Researcher: What is the target, and where is the site?

Modeller: It is an Hpt domain-containing protein from Flavobacteriaceae. The site is mostly helical, with a nonpolar patch bordered by polar and charged side chains. Nothing here is measured: the structures and every effect on binding are computed.

Researcher: The target sequence is: MSYNLDKLNELSGGDKDFNVSIIEVFLAETPADMDQLEEAVEAKDYEKIYQHAHKIKPNADLLGMNEALEAVLTIEGHARGDQDIASIVSLTSKVREELDKAYPYFRDYIQ

The starting nanobody, numbered sequentially like the target, is: EVQLVESGGGLVQAGGSLRLSCVASGILDPSFTMAWYRQPPGNERDWVATIMRENTAYADSVKGRFTVSRDNAKNTLYLQMNSLEPEDTATYYCWDFDYDIWGQGTLVTVSS

Predicted structure:
């Protein structure tokens, strides 16, 4: 079992239509959020780095993408902390990898 | 810093209606996921309703009677409560999942 949806089910009371809608939004919107995060990292725009990582975070959390969640939390911390761009670049690549693995799984999940 | 302030609670007779508000301040971006919970006197906090973007979900005990909505321009979450029953008596809390913060609560008392 690749992704644990217990948290999503807690917030939805197990409502299947709600869960499918959340997954559809993830699939439709997160790729653009990821592109914007990468653009902000390339530009070393730390406020935008924080904002785009923050936007990805709830979907990673609700859909059980634990490694993506850890990476975005750490990116947020660096962006408003020491601004360690080398760490941010590495973690951003990790987020991309984890999201790319998740997309086909969730497409199959909702048909 | 982000804060949530609930309002709109009060005393109402069974069958009545109330509308609760939760205003988020200090928000840099609109929150995606917010929820209402309630804590009846002497009991644990129970889930009531969730909104994520355009999608809503409700606890079975409130379906058809309660409606969650929000105004993103005002960063305000609403809970419209109709056909209130004494069992709806509780302190109602707003939760912002994105920031993992709770409001201080607003008391709703439904009398027979």
């Amino acid at each position: 079992m690749s992704y644990n949806l217990d948290k999503l089910n807690e917030l939805s009371g197990g409502d299947k239509d709600f869960n499918v809608s959340i997954i559809e939004v993830f699939l439709a919107e997160t790729p653009a959020d990821m592109d914007q995060l990468e653009e902000a990292v390339e530009a070393k725009d730390y406020e935008k780095i924080y904002q785009h990582a923050h936007k990805i975070k709830p979907n990673a959390d609700l859909l059980g993408m634990n490694e993506a969640l850890e990476a975005v939390l750490t990116i947020e911390g660096h962006a408003r902390g020491d601004q360690d761009i080398a760490s941010i670049v590495s973690l951003t690549s990790k987020v991309r990898e984890e999201l790319d693995k998740a997309y086909p799984y969730f497409r199959d999940y909702i048909q | 810093e982000v804060q949530l302030v609930e309002s709109g609670g009060g005393l109402v007779q069974a069958g009545g209606s109330l509308r609760l508000s939760c205003v988020a301040s200090g928000i840099l971006d609109p929150s995606f996921t917010m929820a209402w919970y309630r804590q009846p006197p002497g009991n644990e906090r129970d889930w009531v309703a969730t909104i994520m973007r355009e999608n809503t979900a409700y606890a079975d005990s409130v379906k058809g009677r309660f409606t969650v909505s929000r105004d993103n321009a005002k960063n305000t979450l609403y809970l419209q409560m109709n056909s209130l029953e004494p069992e709806d008596t509780a302190t109602y809390y707003c939760w912002d999942f994105d920031y993992d913060i709770w409001g201080q609560g607003t008391l709703v008392t439904v009398s027979s």

How do they meet?

Modeller: The binder's framework W47 lies against target L11, S12 and G13. CDR2 covers target L11, F18 and I22 and reaches E29, while CDR3 meets target L11, H54, P58 and L62.

Researcher: Edits are all in the binder, each round compared with the working design, the best so far. How does F32L affect affinity?

Modeller: No discernible effect is predicted. Neither side chain at this CDR1 position touches the target steadily, so the starting sequence remains the working design.

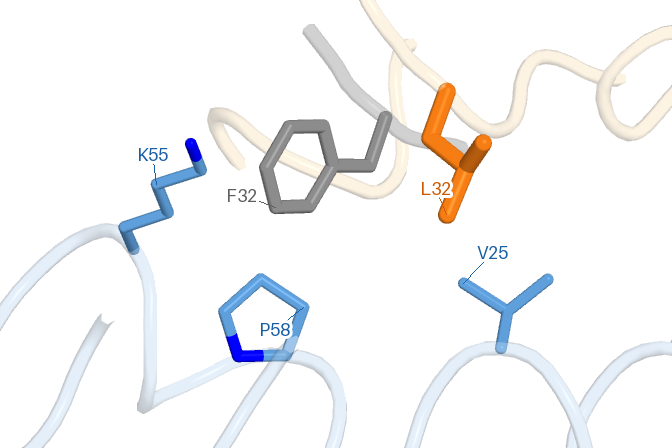
F32L near target V25, K55 and P58, with the old side chain gray, the new one orange and target residues blue. In every panel, a dashed line is a polar contact in that particular model; the text counts only contacts that most of the models share.

Researcher: Rate T50R with N55F as positive, negative or null.

Modeller: Strongly negative, by prediction, with no reliable placement of the binder. In CDR2, T50 hydrogen-bonds to the backbone of target L11, and N55 to target S21. Both replacements are bulkier and may not fit, but their effects can't be separated. Neither is kept.

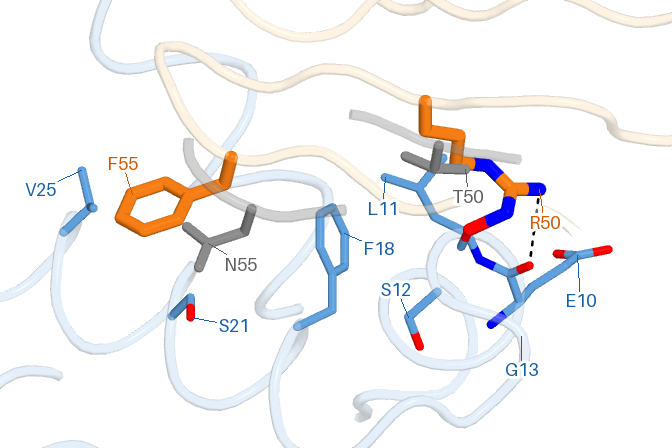
T50R and N55F near target L11, F18 and S21.

Researcher: Does L28T compromise recognition of the target?

Modeller: No, predicted recognition improves greatly, and the edit is kept. L28 has no steady contact and T28 only grazes target Q51. However, binder F32 now packs against target I22, P58 and L62, although R53 leaves target V25. The benefit is probably indirect, through a resettling of CDR1.

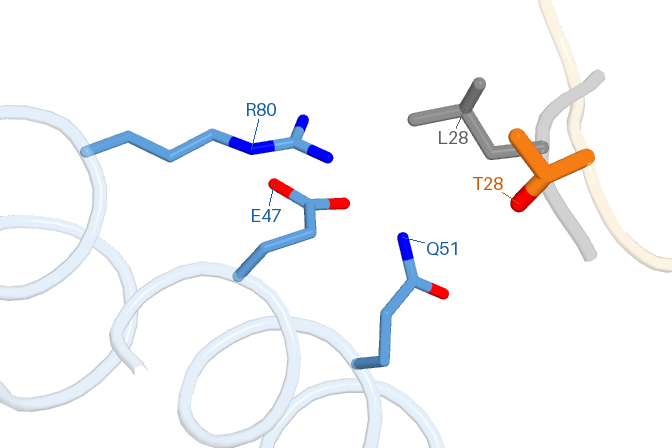
L28T near target E47, Q51 and R80.

Researcher: Does Y99F favour binding or disfavour it?

Modeller: It is predicted to disfavour it, so Y99 stays. This CDR3 tyrosine both packs against and hydrogen-bonds to target H54, whereas phenylalanine only packs. Binder F32 also loses target I22 and L62, so the missing hydroxyl may be only part of the cost.

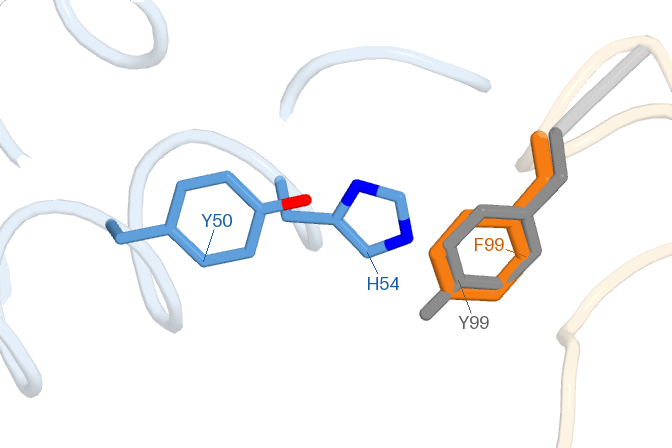
Y99F beside target Y50 and H54.

Researcher: Do T28Y, T50K and N55T render the binder less effective?

Modeller: Yes, far less effective in the prediction, and all are dropped. No dependable pose replaces the one in which T50 holds target L11, N55 lies on target F18 and I22, and T28 brushes target Q51. A long, charged lysine may suit the L11 patch poorly, but no edit is isolated.

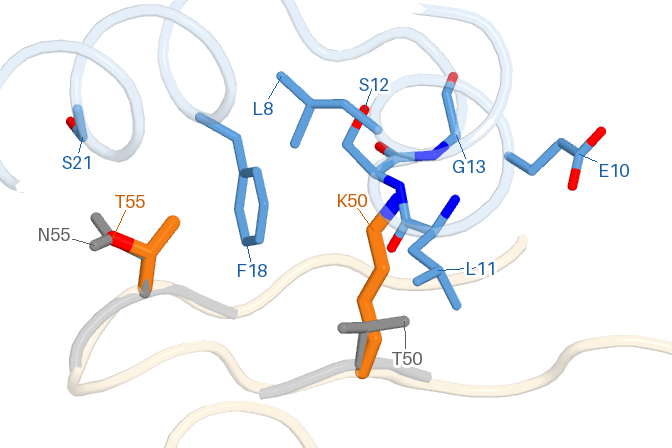
T50K and N55T laid onto the earlier pose, near target L11, F18 and S21.

Researcher: Evaluate the effect of D29F, M34L and F97L on affinity.

Modeller: Predicted affinity increases, and all three join the working design. In CDR1, D29 hardly reaches target Q51, while F29 packs against Q51, H54 and K55. Position 34 has no steady contact either way. In CDR3, L97 keeps target L62 but gives up F97's contacts with L11, P58 and D61. The new aromatic packing is a plausible contributor, though the credit belongs to the set.

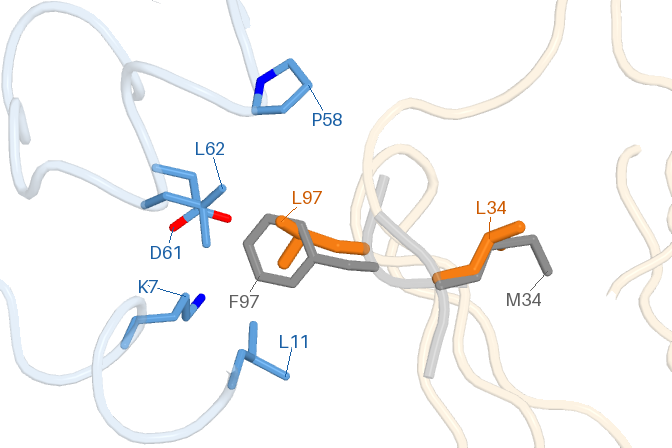
F97L and M34L, with target L11, P58, D61 and L62.

Researcher: How would you rate R53F, L97F and Y99F together?

Modeller: Most likely very negative for predicted affinity, so they are discarded. F53 trades a salt bridge with target E29 for packing on V25. F97 regains target L11 and D61, and F99 still rests on target H54. Elsewhere, binder F32 loses target V25 and L62, and framework Y37 loses a hydrogen bond to target E10. Added nonpolar contact apparently fails to cover these losses.

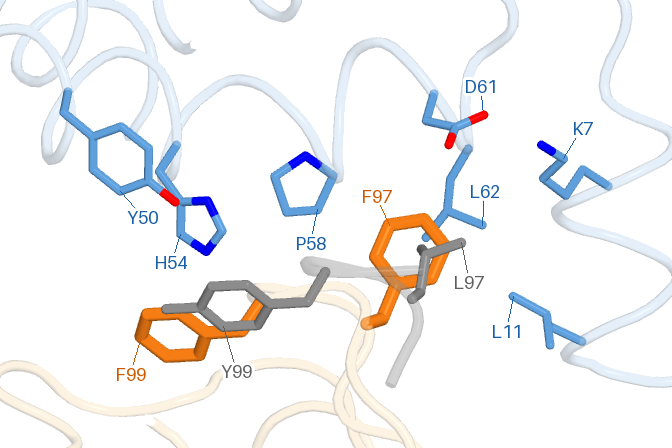
L97F and Y99F near target L11, H54, D61 and L62.

Researcher: Do F32L and T33V compromise recognition?

Modeller: No, modelled recognition improves, and both are carried forward. Of F32's target contacts, I22, V25, P58 and L62, leucine retains only P58. Position 33 stays marginal, now skimming target I22 and L62 rather than L11 and L62. Binder M52 moves from target L8, L11 and L62 toward S21 and V25, and T50 gains target F18. CDR2 may be seated better. F32L was neutral earlier, but in another background, so V33 can't take sole credit.

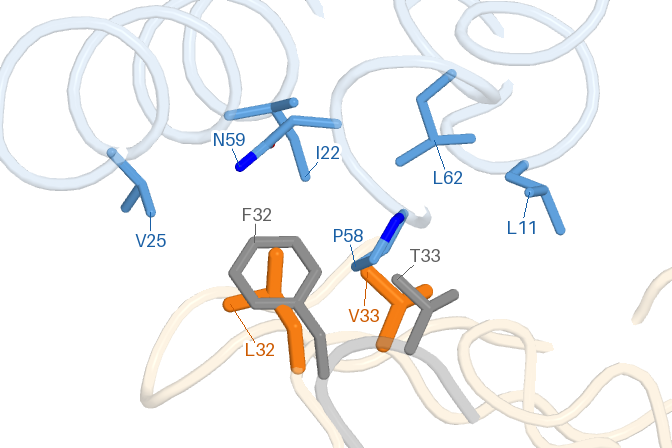
F32L and T33V near target I22, V25, P58 and L62.

Researcher: Does R53N favour binding or disfavour it?

Modeller: Disfavours it, according to the model, so R53 remains. The salt bridge to target E29 disappears, asparagine scarcely reaches target V25, and binder M52 loses target S21. A long, positive side chain seems to suit this acidic edge.

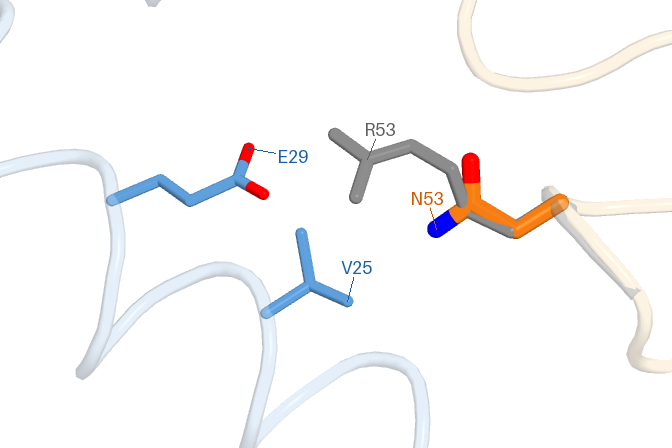
R53N near target V25 and E29.

Researcher: Does D98T make the binder less effective?

Modeller: Yes, it is expected to bind much less well and is not kept. T98 preserves the backbone hydrogen bond with target K57 but packs on H54 instead of P58. Binder Y99 gains a hydrogen bond to target H54, while N55 loses its bond to target S21. Losing a negative charge near target lysines may matter, but the contacts don't fully explain so large a drop.

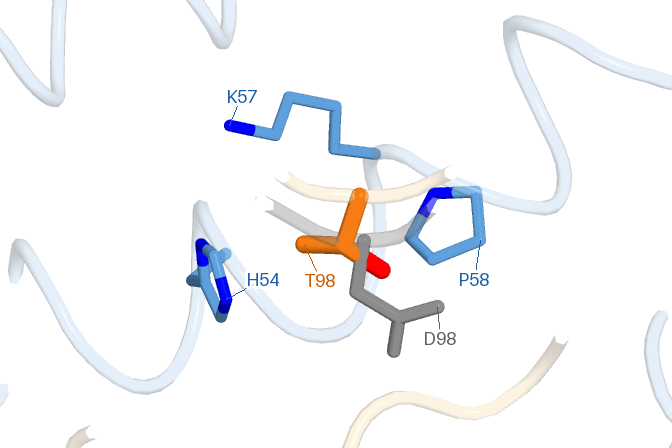
D98T beside target H54, K57 and P58.

Researcher: What do T50Y and A57I do to affinity?

Modeller: Computed affinity decreases, and neither is adopted. Y50 keeps target F18 but loses both the hydrogen bond and the packing with L11. I57, also in CDR2, moves from target S12 and F18 to S21 and I22. The binder shifts: L32 and V33 gain contacts, but W47 leaves target L11 and F29 leaves Q51 and K55. The extra bulk probably displaces it.

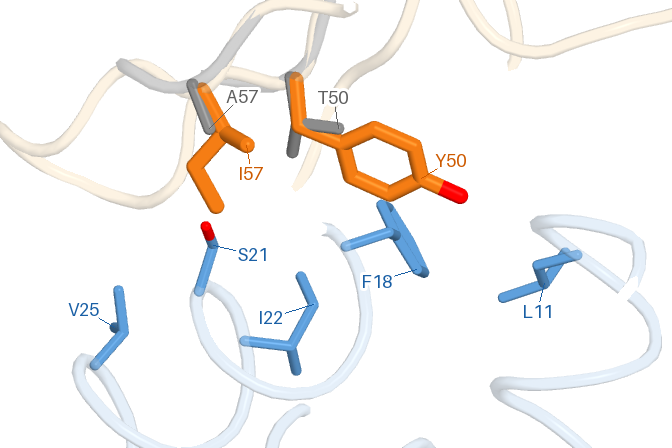
A57I and T50Y, with the old binder laid onto the new pose, near target L11, F18, S21 and I22.

Researcher: Rate Y99L for affinity.

Modeller: Sharply negative, the predictions say, so tyrosine is retained. Leucine makes only glancing contact with target H54. Binder F29 also loses target H54 and K55, and L32 loses target P58. The ring at 99 may help steady this whole side of the interface.

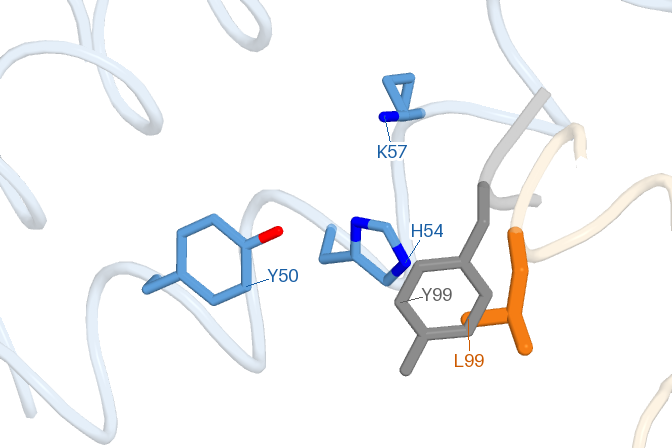
Y99L near target Y50, H54 and K57.

Researcher: Do T50V, L97D and D98E compromise recognition?

Modeller: Yes, predicted recognition is badly compromised, and the working design stands. V50 still packs on target L11 and F18 but has no hydroxyl for the hydrogen bond. D97 loses target P58 and brings its charge close to target D61, which should repel it. E98 keeps target P58 and hydrogen-bonds to H54, but loses the backbone bond with K57. Any of these could contribute.

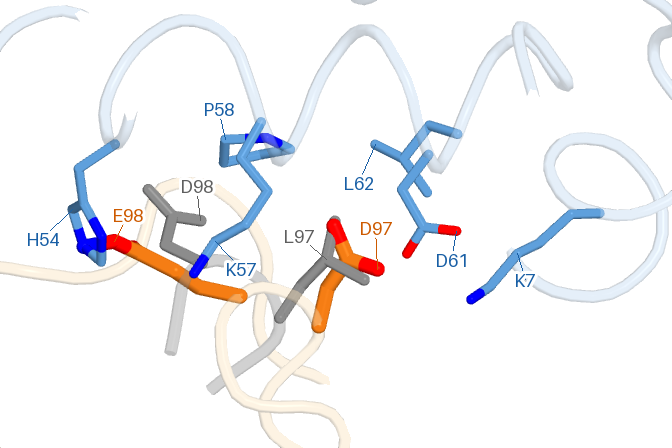
L97D and D98E near target H54, K57, P58 and D61.

Researcher: Do T50W, N55D and D98E favour binding?

Modeller: They are computed to disfavour it heavily and are set aside. The original residues hydrogen-bond with target L11, S21 and K57 respectively, whereas the variant has no trustworthy pose. Crowding by tryptophan is one possible cause, though no single edit can be blamed.

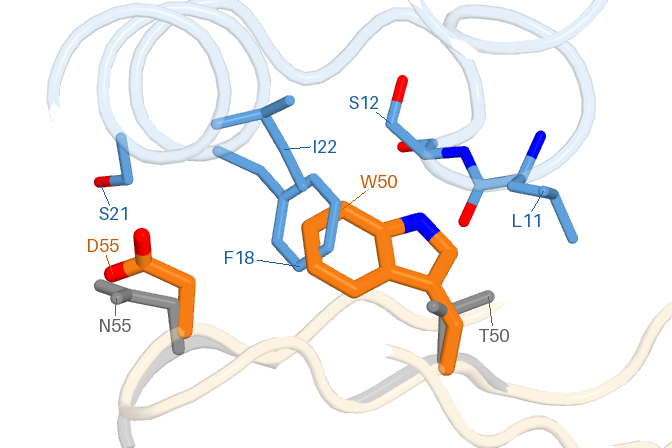
T50W and N55D laid onto the earlier pose, near target L11, F18 and S21.

Researcher: Does D98W leave the binder less effective?

Modeller: Yes, far less, as modelled, so D98 stays. Tryptophan exchanges target K57 and P58 for a backbone hydrogen bond with H54 and packing on K55. Binder F29 loses target Q51 and H54, and L32 loses target P58, suggesting that the large ring disturbs CDR1.

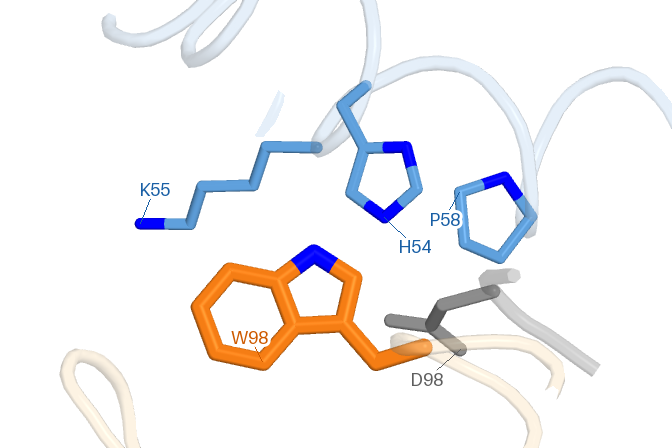
W98 from the D98W edit, beside target H54, K55 and P58.

Researcher: Evaluate the effect of L97R on affinity.

Modeller: Predicted affinity falls steeply, and leucine is retained. L97 packs against target P58 and L62, which arginine only brushes, and binder N55 loses its hydrogen bond to target S21. Despite the acidic target D61 nearby, this spot seems to prefer a nonpolar side chain.

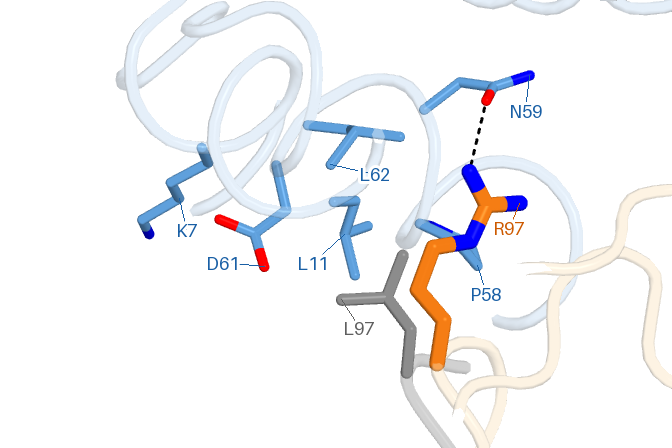
L97R near target P58, D61 and L62.

Researcher: Is T50L positive, negative or null?

Modeller: Very negative for expected binding, so T50 stays. Leucine keeps target F18 but loses L11 and its backbone hydrogen bond. Binder M52 leaves target F18 and S21, and N55 loses its bond to S21. New contacts, including a salt bridge from binder K63 to target D15, don't compensate. Threonine's small size and hydroxyl probably both help seat CDR2.

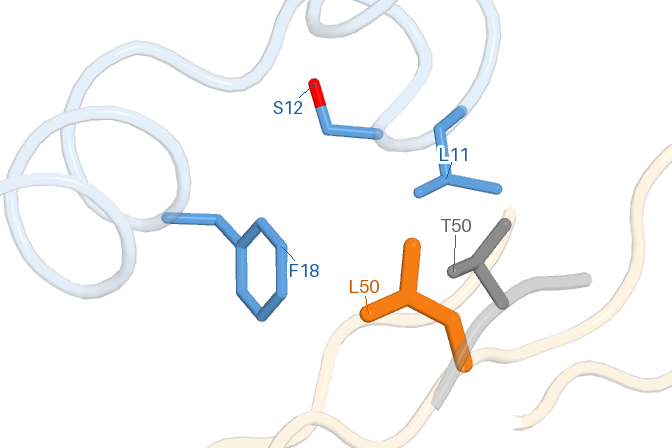
T50L beside target L11, S12 and F18.

Researcher: Which design is best overall?

Modeller: The one carrying L28T, D29F, F32L, T33V, M34L and F97L. It has a confidently modelled interface and is predicted to bind far better than the start.

Its sequence is: EVQLVESGGGLVQAGGSLRLSCVASGITFPSLVLAWYRQPPGNERDWVATIMRENTAYADSVKGRFTVSRDNAKNTLYLQMNSLEPEDTATYYCWDLDYDIWGQGTLVTVSS

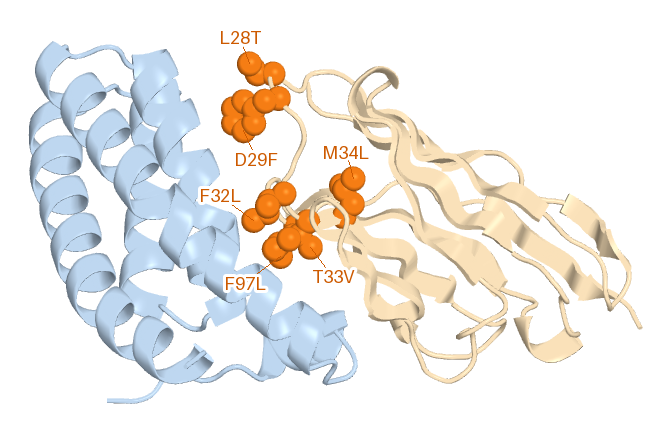
The final complex, target pale blue and binder pale orange, with side chains that differ from the start as orange spheres.

Researcher: What does this target want from a binder?

Modeller: The predictions favour enclosing target L11 with binder Y37, W47, W95 and a small, hydrogen-bonding T50. Binder M52, N55 and A57 cover target F18, with N55 bonding to S21, and R53 supplies a positive partner for target E29.

Across the site, they favour rings at binder 29 and 99 against target H54, tyrosine in particular at 99. Leucines at 32 and 97 meet target P58, as does aspartate at 98. Threonine is preferred to leucine at 28, despite having little contact.

They argue against bulk or a lost hydroxyl at 50, charge at 97, removing the charge at 53, and replacing D98 or Y99. Several of those preferences rest partly on combined edits, so they are firmest where an edit stands alone.